The surface this binder covers is mostly helical, a patch of aliphatic and aromatic side chains mixed with a few charged ones and bordered by loops. It belongs to an excisionase from Pseudomonadota, and the binder is a nanobody of 123 residues. Every structure and binding outcome here is computed; nothing has been measured.

Target sequence: MTHSEHIKVTIKKFSELTGLTENAIRQYIKKGQWKYKIHWHKAPNGRIFINAKAAYAWIEGIGA

Starting nanobody: EVQLVESGGGVVQPGGSLRLSCAASGFTDSIKGMYWYRQAAGIERELIASIFLLGITLYVDSVKGRFTISRDNSENTMYLQMNSLRAEDTGLYYCTAARGLVNVRAGNRPLYWGQGTLVTVSS

Numbering runs sequentially along each chain, without an antibody scheme. All changes are in the nanobody, and each mutant is compared with its parent, the best design so far.

What does Tyr35→Trp + Phe52→Ile do to predicted binding?

Result: Negative. Trp35 in CDR1 gains a hydrogen bond to target Glu60, but Ile52 in CDR2 loses the contact the phenyl ring makes there, keeping only target Tyr56. Farther off, the binder's Lys32 and Leu101 lose hydrogen bonds. Either change could be responsible.

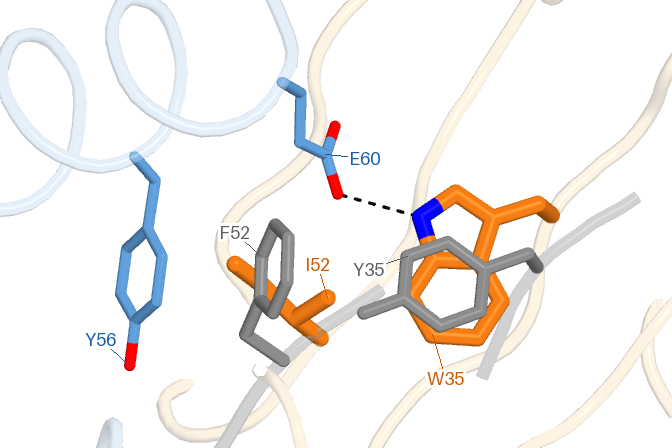
Tyr35→Trp + Phe52→Ile beside target Tyr56 and Glu60, with old side chains gray, new ones orange and target residues blue. Only one of the repeated predictions is pictured each time, with dashes for its possible hydrogen bonds; the text counts only contacts that most of the models share.

Is Ser50→Lys good or bad for modelled binding?

Result: Very bad. The parent's Ser50, in CDR2, hydrogen-bonds to target Glu60. Lysine might seem a natural partner for that acid, yet the mutant cannot be placed reliably on the target. Perhaps the long side chain has no room.

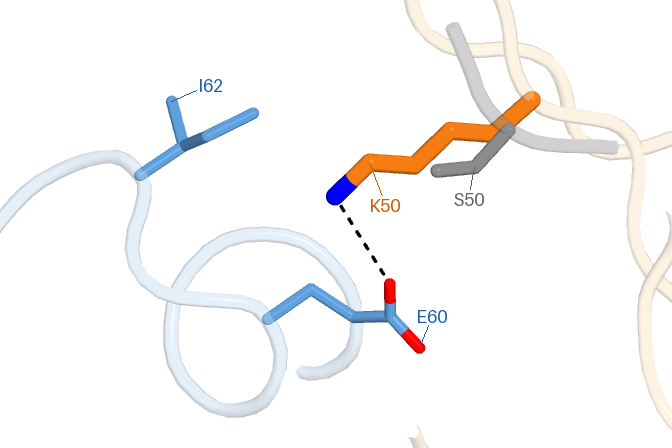
Ser50→Lys with target Glu60 and Ile62.

Consider Ser50→Asp + Gly55→Arg + Arg105→Gln: does predicted binding drop?

Result: Yes, steeply. No dependable complex emerges, so we can only reason from the parent. Aspartate may repel target Glu60, arginine may crowd CDR2 near target Ser4, and glutamine may give up the hold that CDR3's Arg105 has on target Trp58.

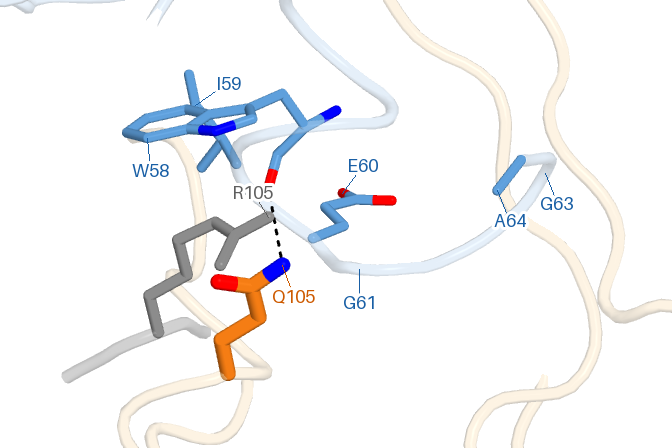
Arg105→Gln with target Trp58, Ile59, Glu60 and their neighbours.

What effect should we expect on binding from Phe52→Asn + Val104→Glu + Ala106→Ser?

Result: Positive, and this mutant becomes the parent. Asn52 keeps target Tyr56 but lets go of target Glu60. In CDR3, Glu104 trades valine's packing against that glutamate for a backbone hydrogen bond, while Ser106, like the alanine, makes no lasting contact. The binder's Leu47 and Leu58 now reach target Ile62. No single change can take the credit.

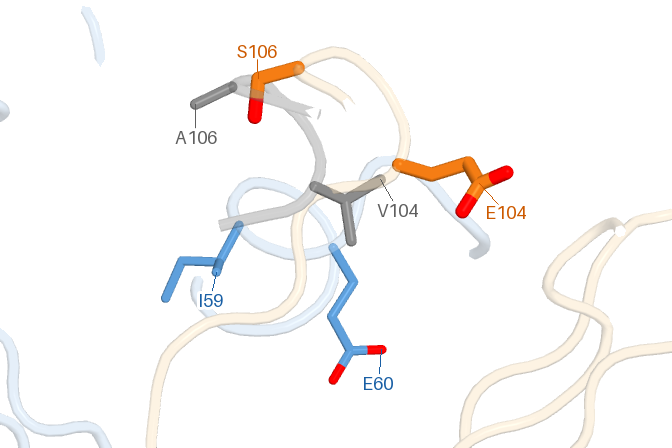
Val104→Glu + Ala106→Ser with target Ile59 and Glu60.

Good or bad for computed binding: Leu54→Tyr + Glu104→Tyr?

Result: Bad. Tyr54 in CDR2 rests on target Leu17 as leucine does, and Tyr104 shifts its backbone hydrogen bond to target Ile59. The cost may lie elsewhere: binder Lys32 leaves target Glu16 and Thr18, and binder Asn52 leaves target Tyr56.

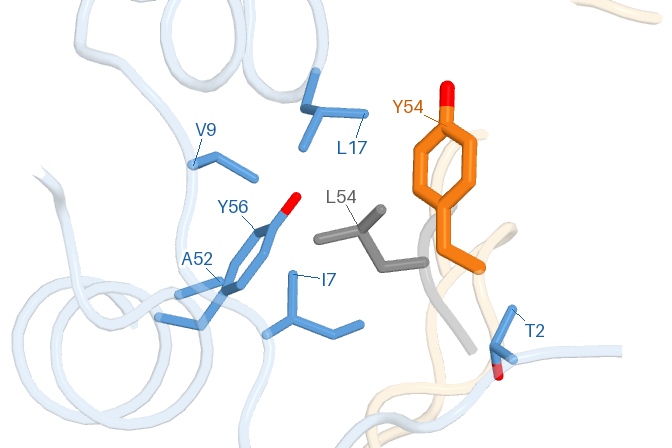
Leu54→Tyr among target residues including Ile7, Val9 and Leu17.

Does binding fall in the prediction for Asn52→Phe + Asn103→Asp?

Result: No, it climbs, and both changes carry forward. The restored Phe52 spans target Tyr56 and Glu60, and Asp103 in CDR3 settles against target Trp58, whereas asparagine only grazes the surface. Binder Tyr35 takes over from Ser50 in hydrogen-bonding to target Glu60, and binder Leu101 regains its backbone bond to target Thr18.

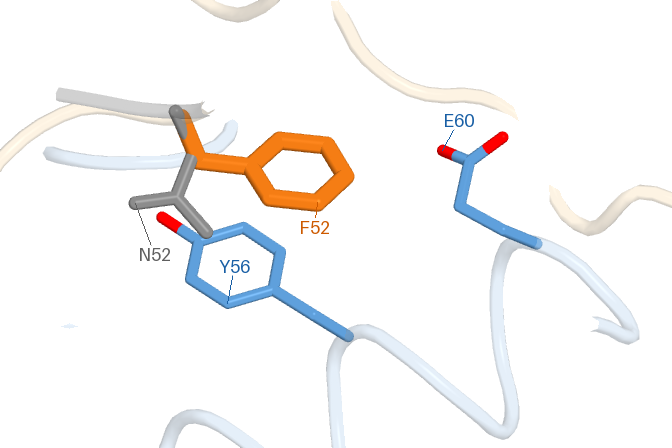
Asn52→Phe with target Tyr56 and Glu60.

How does Tyr35→Ala + Arg105→Leu affect modelled binding?

Result: Negatively. Alanine has neither the ring nor the hydroxyl with which Tyr35 engages target Glu60, and Leu105 loses arginine's contact with target Trp58. Both losses plausibly contribute.

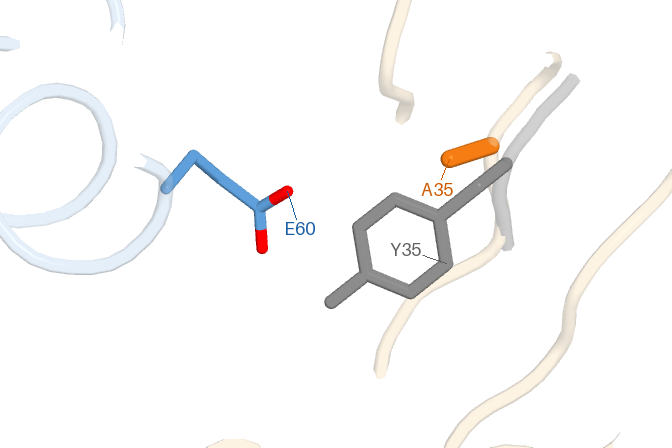
Tyr35→Ala with target Glu60.

Would you call Leu54→Phe good or bad for predicted binding?

Result: Bad, by a wide margin. Both side chains lie against target Ile7 and Leu17, so local contacts do not explain it. Elsewhere, binder Leu47 leaves target Ile62, and the parent's salt bridge from CDR3's Arg109 to target Glu60 disappears. The larger ring may shift how the nanobody sits.

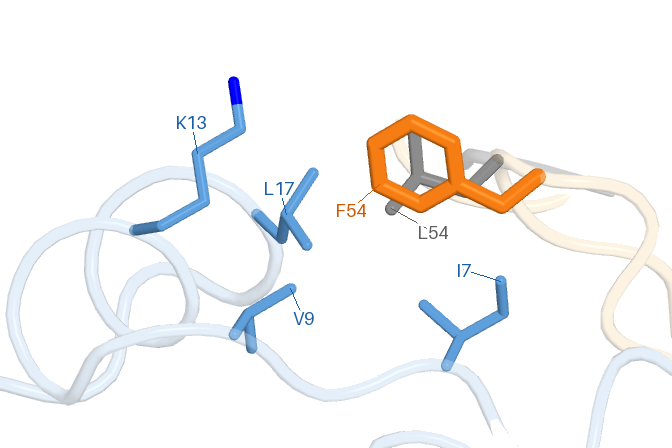
Leu54→Phe with target Ile7, Val9, Lys13 and Leu17.

Take Tyr35→Val: is binding expected to weaken?

Result: Yes, greatly. Tyrosine lies against target Glu60 and hydrogen-bonds to it, whereas valine scarcely reaches it. Since this change comes alone, it suggests that the position needs length and a hydrogen-bond donor.

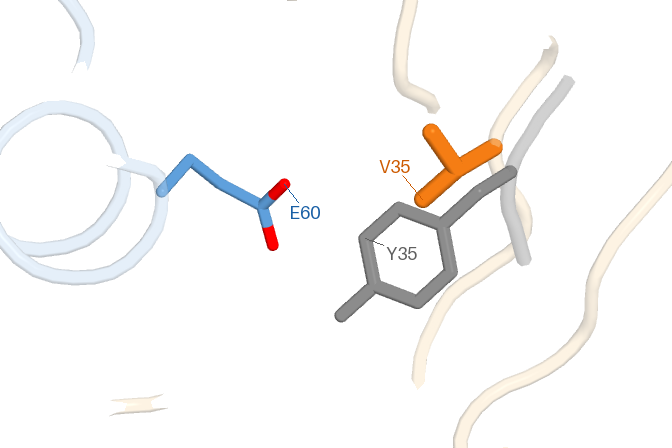
Tyr35→Val with target Glu60.

What is the computed effect of Gly55→Leu on binding?

Result: Strongly negative. Either residue merely brushes target Ser4, yet the bridge from binder Arg109 to target Glu60 is lost. The direct contacts offer no explanation; CDR2 may need a backbone turn that glycine adopts easily.

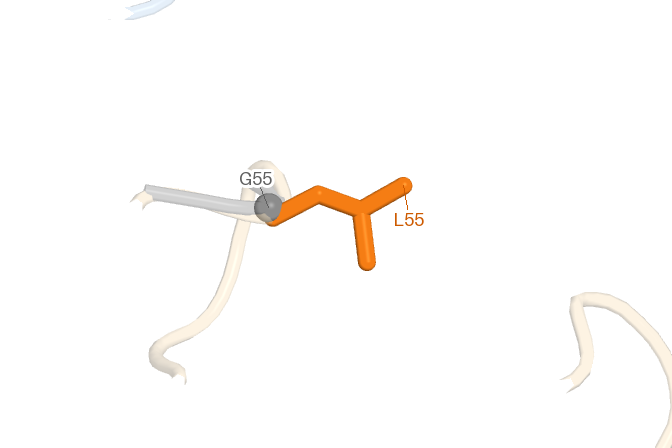
Gly55→Leu, with no target residue near enough to draw.

Is Ile56→Leu good or bad for binding, as modelled?

Result: Very bad. This CDR2 residue still meets target Ala52, Lys53 and Tyr56, but loses target Ser4 and Ile7, and the binder's Arg109 bridge goes too. The two side chains are isomers, so the position of the branch probably matters.

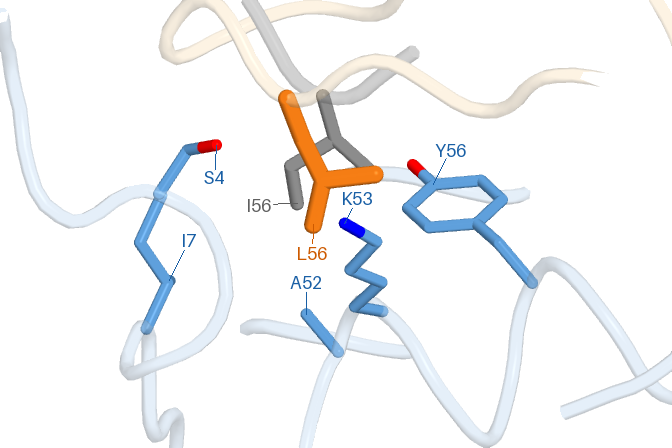
Ile56→Leu with target Ser4, Ile7, Ala52, Lys53 and Tyr56.

Judge Glu104→Val: does predicted binding drop?

Result: No, it rises, giving a new parent. Valine keeps the backbone hydrogen bond to target Ile59 and the contact with target Glu60, and adds packing against that isoleucine. A compact, uncharged side chain probably suits a spot between a hydrophobic residue and an acid.

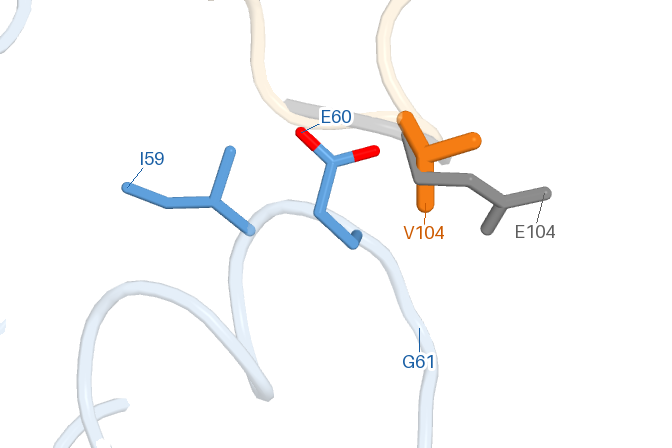
Glu104→Val with target Ile59, Glu60 and Gly61.

What effect does Phe52→Asn + Leu53→Arg + Arg109→Gly have on modelled binding?

Result: Strongly negative. Target Glu60 loses the binder's Phe52 ring, Arg109 bridge and Tyr35 contacts, although its hydrogen bond with binder Ser50 returns. Arg53 in CDR2 also abandons leucine's contact with target Leu17. Asn52 appears in an earlier improvement, so be wary of blaming it alone.

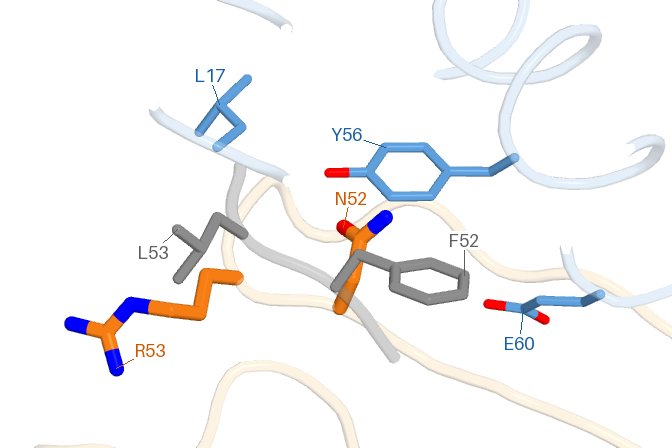
Phe52→Asn + Leu53→Arg with target Leu17, Tyr56 and Glu60.

Good or bad for expected binding: Asp103→Gly + Arg109→Tyr?

Result: Bad. Glycine gives up the contact with target Trp58, and neutral tyrosine cannot form a salt bridge with target Glu60. Binder Ser50 again replaces Tyr35 at that acid, apparently without making up the loss.

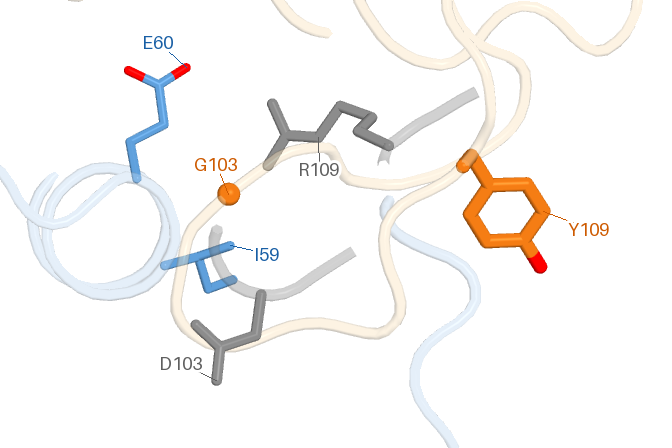
Asp103→Gly + Arg109→Tyr with target Ile59 and Glu60, the old binder overlaid on the new pose.

Does Thr57→Glu + Arg105→Leu lower computed binding?

Result: Yes, sharply. Position 57 in CDR2 only skims target Lys53, even as glutamate. Leu105 lies against target Tyr28 instead of Trp58, and the binder's Asp103 and Val104 lose contacts as well. A displaced CDR3 is a plausible cause, though the two changes are not separated.

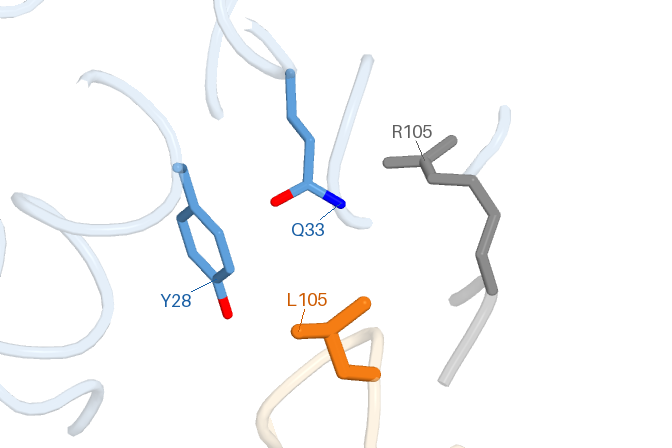
Arg105→Leu with target Tyr28 and Gln33, the old binder overlaid on the new pose.

What is the predicted effect on binding of Thr57→Phe + Gly100→His + Arg105→Tyr?

Result: About neutral, so the parent stays. Phe57 remains at the fringe, and His100 in CDR3 meets target Gly19. Tyr105 stays against target Trp58 without arginine's hydrogen bond, while binder Asp103 gains one to target Tyr28. Gains and losses may cancel.

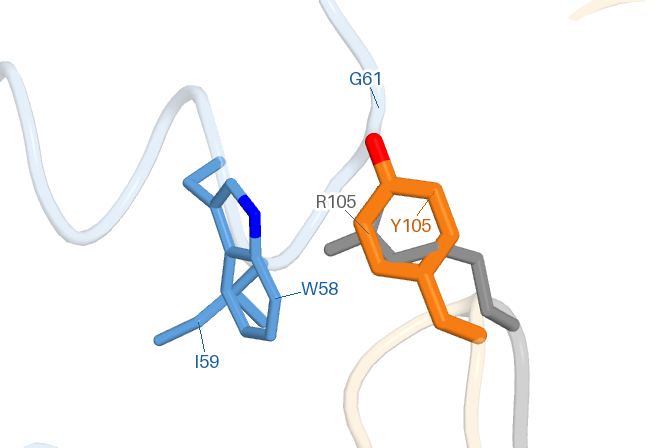
Arg105→Tyr with target Trp58, Ile59 and Gly61.

The best design overall is the Glu104→Val mutant, which has a confidently modelled interface and is predicted to bind far better than the start. With Phe52 and Val104 restored, it differs from the start only by Asn103→Asp + Ala106→Ser, neither of which is tested alone.

Final nanobody: EVQLVESGGGVVQPGGSLRLSCAASGFTDSIKGMYWYRQAAGIERELIASIFLLGITLYVDSVKGRFTISRDNSENTMYLQMNSLRAEDTGLYYCTAARGLVDVRSGNRPLYWGQGTLVTVSS

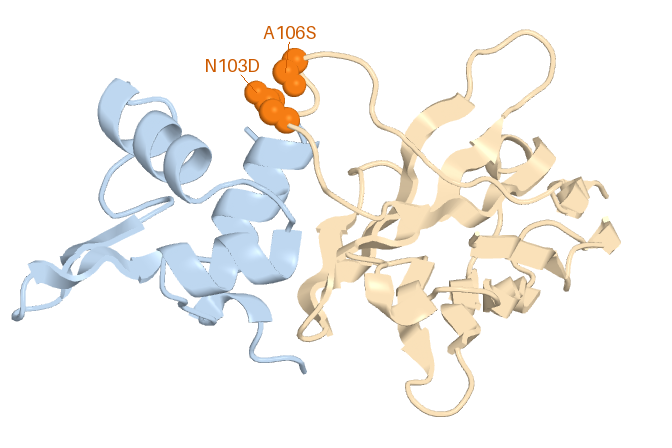
The final complex, target pale blue and binder pale orange, with the side chains from Asn103→Asp + Ala106→Ser as orange spheres.

So what does this target want? The predictions favor surrounding its Glu60 with a hydrogen-bonding ring, a nonpolar ring and a positive charge, supplied by the binder's Tyr35, Phe52 and Arg109. They favor aliphatic CDR2 side chains, Leu53, Leu54, Ile56 and Leu58, over the patch formed by target Ile7, Leu17 and Tyr56. In CDR3 they favor valine at 104 against target Ile59, with Asp103 and Arg105 against target Trp58; tyrosine at 105 appears tolerable, at least alongside other changes. The binder's Lys32 and Leu101 hold the backbone at target Glu16 and Thr18.

In the binder, the predictions argue against a charge at 50, an aromatic ring at 54, bulk at 55, a short side chain at 35 and even leucine at 56. Mutants with leucine at 105 or without Arg109 also fare worse, though always in combination with other changes.